Antibody Fv design against a bacterial SMI1/KNR4 family protein

Target sequence: MNNYQELLPTGYQWVKKQSIFGYEPFSQLQPWYLLSEEKIFWVHKNWRTDKKILVFAQRQDCDSLAGINFDENLNEFNEIYLIQGWTPEGFEIIETYKTFWEWFKSVIDDIQEWVEVE

Starting Fv: VH: QVQLQESGPGLVKPSETLSVTCTVSGGSVSEEGQWWGWIRQPPGKGLEWIGSILYNGRTRYNPSLKSRVTISVDTSKNQFSLKLSSVTAADTAVYYCARTPSYRVGLIKIASGGLFAHWGQGTLVTVSS VL: DIQMTQSPSTLSASVGDSVTITCRASQSIRYYLAWYQQKPGKAPKLLIYKASILESGVPSRFSGSGSGTEFTLTISSLQPDDFATYYCQQLKRPPYTFGQGTKLEIK

Predicted starting complex, target first:
Amino acid sequence: MNNYQELLPTGYQWVKKQSIFGYEPFSQLQPWYLLSEEKIFWVHKNWRTDKKILVFAQRQDCDSLAGINFDENLNEFNEIYLIQGWTPEGFEIIETYKTFWEWFKSVIDDIQEWVEVE
Amino acid sequence: QVQLQESGPGLVKPSETLSVTCTVSGGSVSEEGQWWGWIRQPPGKGLEWIGSILYNGRTRYNPSLKSRVTISVDTSKNQFSLKLSSVTAADTAVYYCARTPSYRVGLIKIASGGLFAHWGQGTLVTVSS
Amino acid sequence: DIQMTQSPSTLSASVGDSVTITCRASQSIRYYLAWYQQKPGKAPKLLIYKASILESGVPSRFSGSGSGTEFTLTISSLQPDDFATYYCQQLKRPPYTFGQGTKLEIK
Repeated sequence: MNNYQELLPTGYQWVKKQSIFGYEPFSQLQPWYLLSEEKIFWVHKNWRTDKKILVFAQRQDCDSLAGINFDENLNEFNEIYLIQGWTPEGFEIIETYKTFWEWFKSVIDDIQEWVEVE
Repeated sequence: QVQLQESGPGLVKPSETLSVTCTVSGGSVSEEGQWWGWIRQPPGKGLEWIGSILYNGRTRYNPSLKSRVTISVDTSKNQFSLKLSSVTAADTAVYYCARTPSYRVGLIKIASGGLFAHWGQGTLVTVSS
Repeated sequence: DIQMTQSPSTLSASVGDSVTITCRASQSIRYYLAWYQQKPGKAPKLLIYKASILESGVPSRFSGSGSGTEFTLTISSLQPDDFATYYCQQLKRPPYTFGQGTKLEIK
């Protein structure tokens, strides 16, 4: 059984409380959305792997997901994986961030790229 | 099965606005997680992505056309449309509407705003005086 | 913009041959690449996405490979239905640019 609200880092809880990160279909931080509570999921329960990664956010314009690595269970220091899983056959870890905050900084980079393509 | 059908004017005069409509059947233009796109192909030439619209109305446009392009959705008619203003002969092309695939993992859909699996048959629009 | 360059522009082959079409990106697109087939008067048909994954219903004689800046589409044991124009498309970031196309002609 997952009580995933308690598994999510302080940074996530702060961002959620500020209402600055949107859920599908709306986001203040396009192209990124948080997954609603019922949509948060474990990678190992959806793909053929033993990796314990909890997916909590999604990009709108491509197949990128963000997930918390629980193989080490370091609480506030759990790594964030950038996952691409746009096929039913599997996923790939394409970036690793040391903390939730390092991933959140990369969200800003993605917003910049999104805005400047306009 | 989702089907897309373009309808357009056939002929448009220079400096006027080109308008093409895509009618969706066998599915909903409002389906969560879906991008709908416009792609054009000048006769004898390659493909150019014009823009895409998300089911909730958000748009992405090719920067080369952004100042002249509007993509919109009419949910009551299950349609989405392209308007291209101030046209010239260079805008003569077959105009395709298209739909991204929707791949599912868990309870979420994941989609690319530029990957198109379902296409209409295309409609030629000629810009000529 | 990420530019996509296909080679060759035209390729002649016979039924039963194997052919390879190349697509090069002006910068790394990792594996964010799709291949489409287009016949005269018809819309493009998605063949391959994520550089190597076949779309449902596409025959296994089609295969894609590559990553970064260099990609190939291979069609083994050509059938009459395979003579068409082929386009690659990068999907890393907008604008989602296509290659100029490769026309595969019957010899």

The site on this SMI1/KNR4 family protein combines hydrophobic residues (Phe41, Trp47, Leu65, Trp86), a polar loop from Gln60 to Asp63, and the C-terminal stretch from Trp114 to Glu118. Binder residues carry H: or L: for the heavy or light chain, and target residues have no prefix. Numbering is sequential along each chain, not an antibody scheme. All structures and outcomes here are computed, and none has been measured in a laboratory.

1. L:Y32L replaces a CDR-L1 tyrosine that hydrogen-bonds to Gln84 and rests against Trp86. The edit is predicted to be neutral, so the starting Fv remains the working design. Leucine only grazes Asp63 and Gln84, but a new salt bridge from L:Lys50 to Asp63 may compensate.

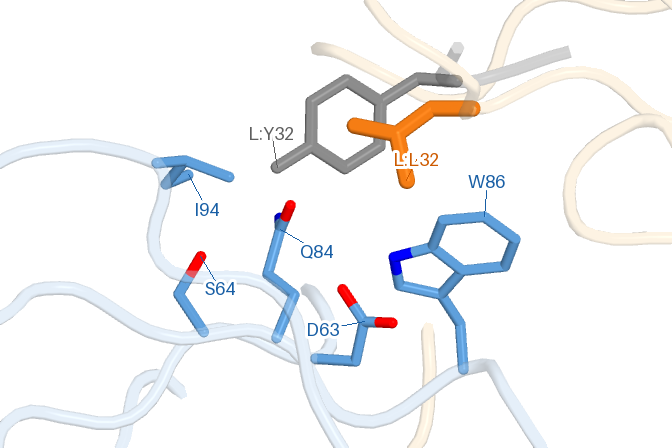
L:Y32L near Asp63, Gln84 and Trp86, with the old side chain gray, the new one orange and target residues blue. Each close-up shows one of several predicted models, with close polar atoms joined by dashes; the text follows the consensus of the predictions, so the two can differ.

2. H:R58K/I110L changes a CDR-H2 arginine lying against Gln30 and a CDR-H3 isoleucine touching Asp63 and Trp86. The pair ranks higher and is kept. H:Lys58 hydrogen-bonds to the backbone of Trp114 and Val117, while H:Leu110 meets Trp47, Leu65 and Trp86. Either the C-terminal anchoring or the more hydrophobic packing could explain the gain.

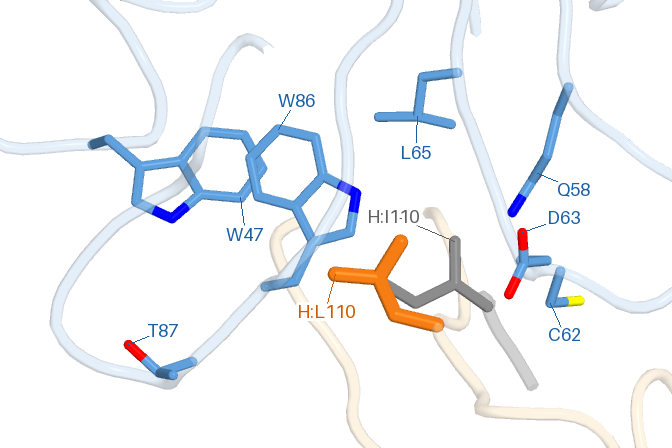
H:I110L with Trp47, Asp63, Leu65 and Trp86.

3. H:L54K/Y55R comes with L:R30Y. H:Leu54 contacts Asp61 and Trp114, H:Tyr55 hydrogen-bonds to the Gln60 backbone, and L:Arg30 brushes Ile94. The variant ranks far lower and is dropped. It has no reliable modelled placement, so contacts cannot explain the loss.

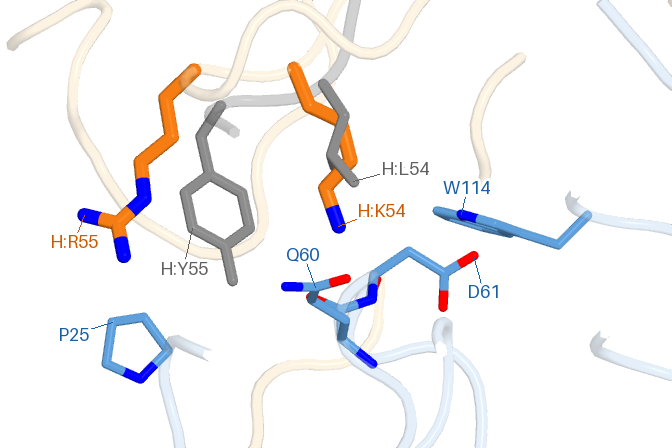
H:L54K/Y55R laid onto the working design's pose, near Gln60, Asp61 and Trp114.

4. H:G113S alters a CDR-H3 glycine with no consistent target contact. It is predicted to be beneficial and joins the working design. The serine lies against Asp61, and their backbones hydrogen-bond. The pose shifts, with H:Trp35 gaining a bond to the Gln60 backbone and H:Lys58 losing its C-terminal bonds. Being less flexible than glycine, serine may steady the loop.

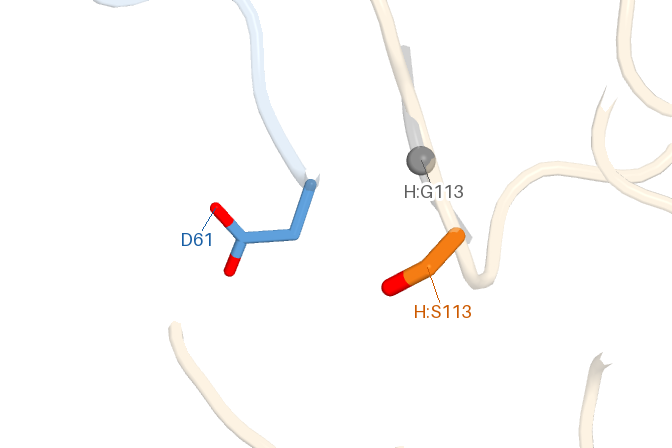
H:G113S beside Asp61, with the earlier binder laid onto the variant's pose.

5. H:G33F puts a ring on a CDR-H1 position that scarcely reaches Glu24. The result ranks about level and is not adopted. Phenylalanine spreads across Glu24, Tyr33, Gln58 and Gln60, but covering this largely polar surface may cost as much in displaced water as it earns in packing.

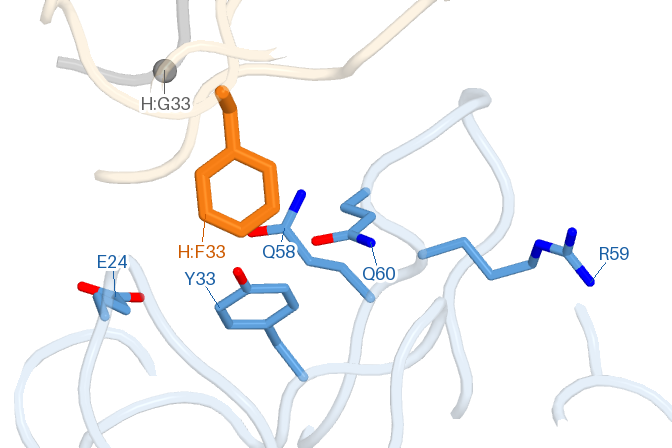
H:G33F with Glu24, Tyr33, Gln58 and Gln60.

6. H:V105F/S112N is combined with L:Y31K. H:Val105 sits against Phe41, Asn46 and Trp47, H:Ser112 touches Trp86, and L:Tyr31 hydrogen-bonds to Gln84. The set is predicted to bind worse and is discarded. H:Phe105 reaches further into the hydrophobic patch and L:Lys31 pairs with Glu92, but H:Asn112 leaves Trp86 and H:Gly106 loses its backbone bond to Asn46. The bulkier residues may displace CDR-H3.

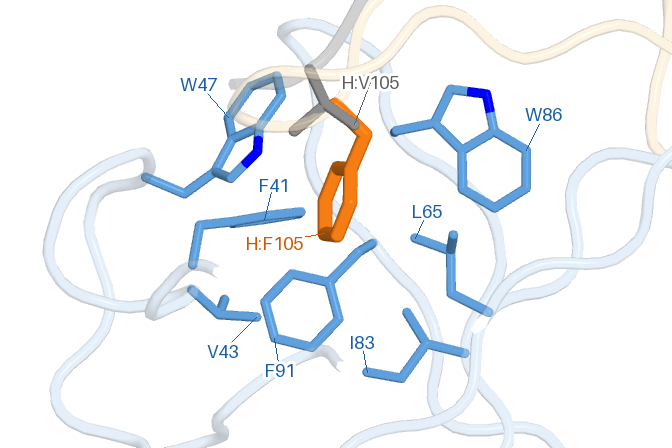
H:V105F with Phe41, Trp47, Leu65 and Trp86.

7. H:R60S/I108M edits an arginine resting on Trp114 and an isoleucine contacting Leu35, Lys39 and Phe41. This comes out far behind in the prediction and is not kept. No dependable pose emerges, which leaves both the cause and the responsible edit unclear.

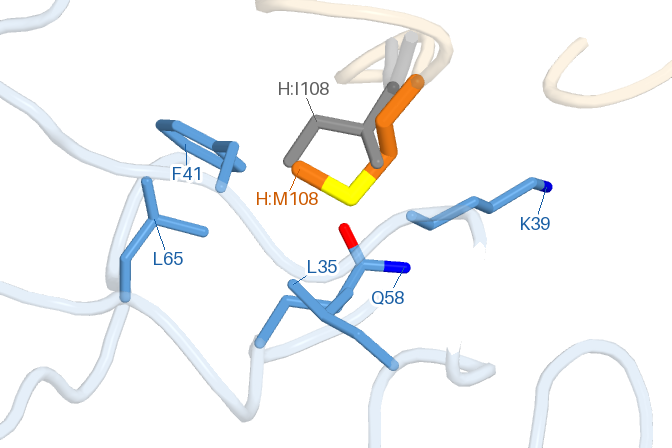
H:I108M with Leu35, Lys39 and Phe41.

8. H:E32S/G33F/Y103H is paired with L:L91F. H:Glu32 forms a salt bridge with Lys39 but lies near the like-charged Glu24, which H:Gly33 grazes. H:Tyr103 leans on Trp86, and L:Leu91 makes no lasting contact. The combination is computed to be favorable and becomes the working design. H:Ser32 hydrogen-bonds to Glu24, H:Phe33 packs as in round 5, H:His103 stays on Trp86, and L:Phe91 remains off the target. H:Lys58 also recovers its backbone bonds. Relief of charge repulsion is plausible, though no edit can be singled out.

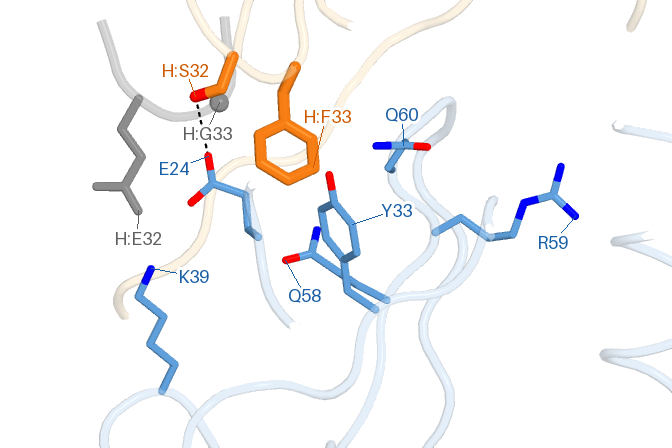
H:E32S/G33F with Glu24, Tyr33, Lys39 and Gln60.

9. H:L110F enlarges the leucine touching Asp63, Leu65 and Trp86, while L:F91L reverts a position without steady target contact. The variant is predicted to bind far worse, and the working design stands. H:Phe110 retains only Asp63, L:Leu91 gains nothing, and H:Lys58 loses its backbone bonds. The ring probably fits poorly, although an indirect light-chain effect is possible.

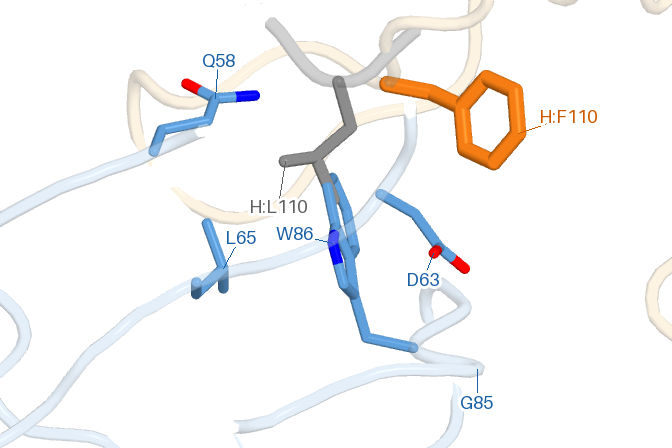
H:L110F with Asp63, Leu65 and Trp86.

10. H:R60Y accompanies L:Y32E/F91G. H:Arg60 now hydrogen-bonds to the Val117 backbone and L:Tyr32 to Asp63 and Gln84, while L:Phe91 has no stable target partner. These edits come out ahead in the prediction and are carried forward. H:Tyr60 lies along Val117 and Glu118, L:Glu32 keeps the Gln84 bond, and L:Gly91 stays clear of the target. Packing at the C-terminus, and between H:Ser112 and Trp86, may outweigh the new negative charge beside Asp63.

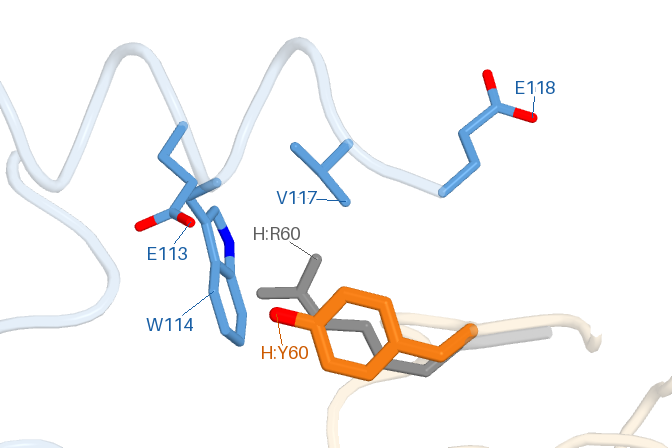
H:R60Y with Trp114, Val117 and Glu118.

11. H:K58R/Y60R/L110I/S113G restores four starting residues. H:Lys58 and H:Tyr60 hold the C-terminal stretch, H:Leu110 contacts Asp63, Leu65 and Gly85, and H:Ser113 now just skims Asp61. The reversion ranks lower and is set aside. H:Arg58 keeps the lysine's contacts, and H:Gly113 still skims Asp61. H:Arg60 pairs with Asp61 but approaches Arg59, and H:Ile110 misses Leu65, so repulsion or poorer packing may be responsible.

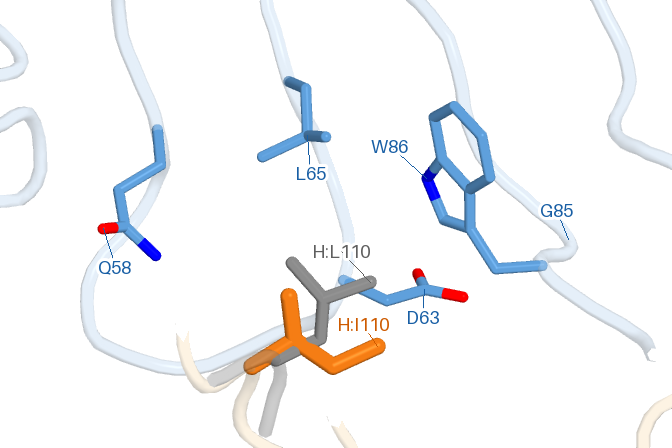
H:L110I with Asp63, Leu65, Gly85 and Trp86.

12. H:L110Y changes only the leucine against Asp63, Leu65 and Gly85. It is predicted to be deleterious, so leucine stays. Tyrosine contacts Trp86 and hydrogen-bonds to its backbone, yet gives up Leu65. Isoleucine and phenylalanine also lacked that contact, which suggests that leucine's shape suits this hydrophobic spot.

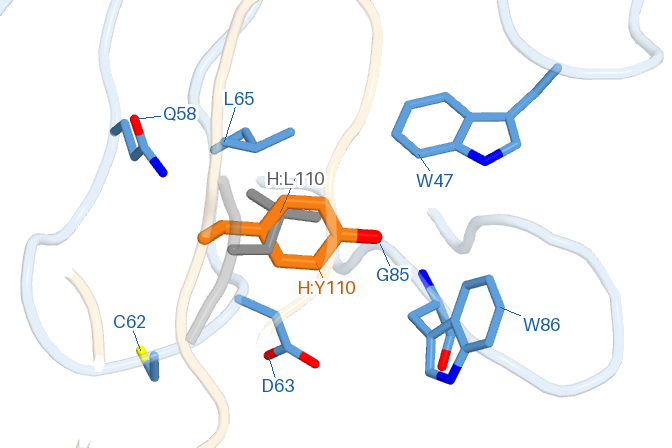
H:L110Y with Trp47, Asp63, Leu65 and Trp86.

13. H:I108E and L:Y31L replace an isoleucine on Lys39 and Phe41 and a tyrosine on Pro88. Together they are computed to be unfavorable, and neither is kept. L:Leu31 still touches Pro88. H:Glu108 gains a salt bridge to Lys39 and a hydrogen bond to Tyr33, but these may not repay its lost hydrophobic contact with Phe41.

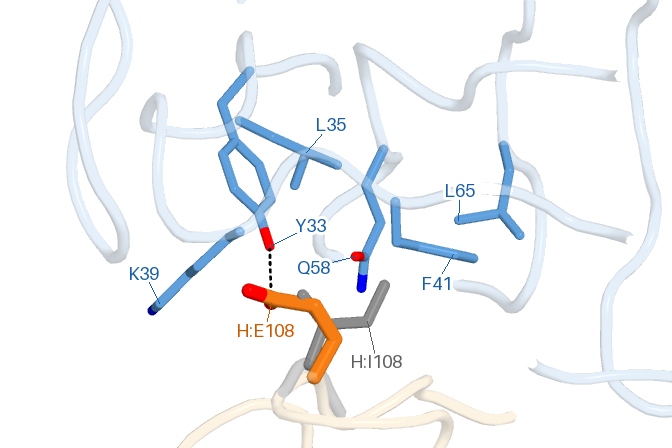
H:I108E with Tyr33, Lys39 and Phe41.

14. H:G106D and L:E32Y edit a glycine whose backbone bonds to Asn46 and the glutamate that bonds to Gln84 near Asp63. The prediction is essentially unchanged, and the working design stays. H:Asp106 adds Phe41 contact and a side-chain bond to Asn46, while L:Tyr32 keeps the Gln84 bond without the repulsion. The contacts do not explain why no gain follows.

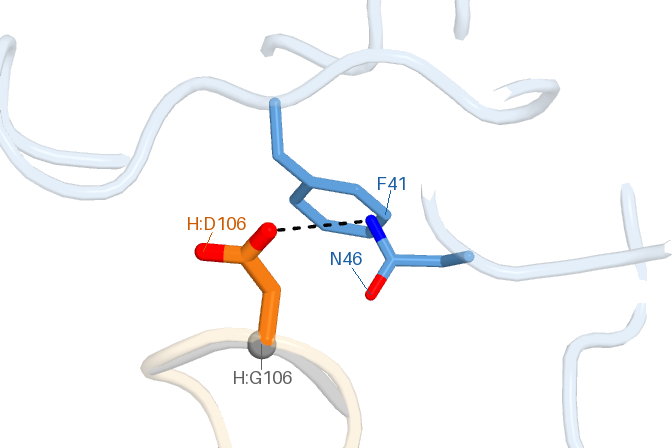
H:G106D with Phe41 and Asn46.

15. H:S32G/Y55F/L110Y is tried with L:S52F. H:Ser32 and H:Tyr55 hydrogen-bond to Glu24 and Gln60 respectively, H:Leu110 touches Asp63, Leu65 and Gly85, and L:Ser52 brushes Pro88. The variant ranks lower and is dropped. H:Gly32 bonds to Gln60 through its backbone, H:Phe55 moves to Pro25 and Phe26, and L:Phe52 covers Trp86 through Pro88. H:Tyr110, already unfavorable alone, again misses Leu65 and probably contributes.

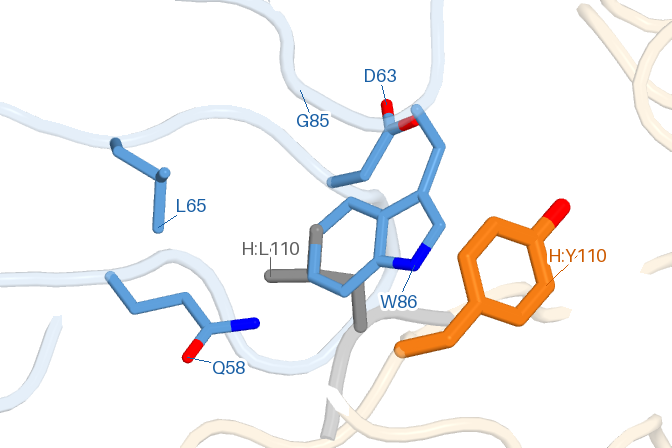
H:L110Y with Asp63, Leu65, Gly85 and Trp86.

16. H:I108P/K109Y replaces the isoleucine on Lys39 and Phe41 and a lysine whose backbone hydrogen-bonds to Gln58. The pair is predicted to be strongly deleterious and is discarded. Its pose is too uncertain to interpret, though proline might distort the CDR-H3 backbone.

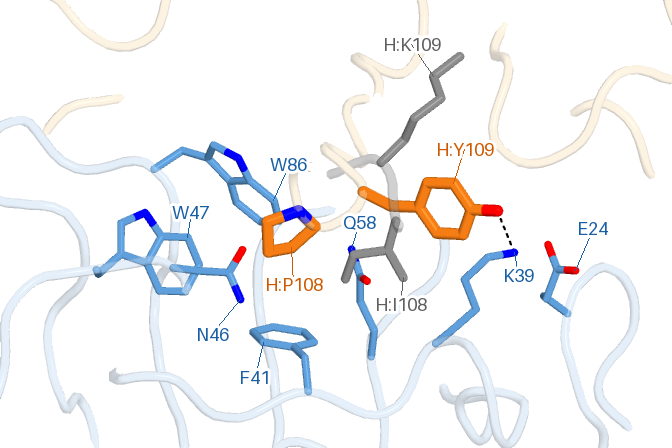
H:I108P/K109Y with Lys39, Phe41 and Gln58.

The best design overall comes from round 10 and is predicted to bind far better than the start. It carries H:E32S/G33F/R58K/R60Y/Y103H/I110L/G113S and L:Y32E/L91G.

Final Fv: VH: QVQLQESGPGLVKPSETLSVTCTVSGGSVSESFQWWGWIRQPPGKGLEWIGSILYNGKTYYNPSLKSRVTISVDTSKNQFSLKLSSVTAADTAVYYCARTPSHRVGLIKLASSGLFAHWGQGTLVTVSS VL: DIQMTQSPSTLSASVGDSVTITCRASQSIRYELAWYQQKPGKAPKLLIYKASILESGVPSRFSGSGSGTEFTLTISSLQPDDFATYYCQQGKRPPYTFGQGTKLEIK

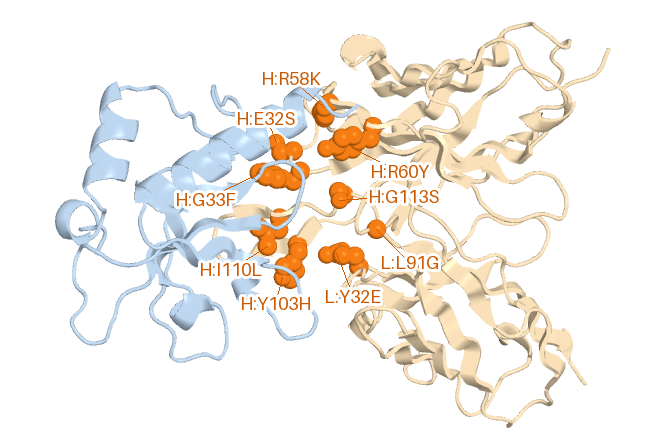
The whole final complex, with the target pale blue, the binder pale orange and side chains that differ from the start as orange spheres.

The predictions favor a CDR-H3 that offers modest aliphatic side chains to the hydrophobic patch: H:Val105 at Phe41 and Trp47, H:Ile108 at Phe41 and, best supported, H:Leu110 at Leu65. The loop's backbone bonds to Asn46, Gln58 and Asp63, and serine is preferred to glycine at H:113. H:Pro101, H:His103, H:Ser112, L:Tyr49 and L:Lys50 surround Trp86.

At the edges, the favored design has small, neutral H:Ser32 beside Glu24, with the hydrogen-bond donor H:Lys58 and aromatic H:Tyr60 along the C-terminus, though each arrived with other edits. L:32 appears tolerant of varied side chains.

The predictions argue against aromatic rings at H:110. Less certainly, since these edits came in groups, they also disfavor enlarging H:Val105, replacing H:Ile108, or placing positive charges at H:54 and H:55. Added contacts alone often bring no predicted gain.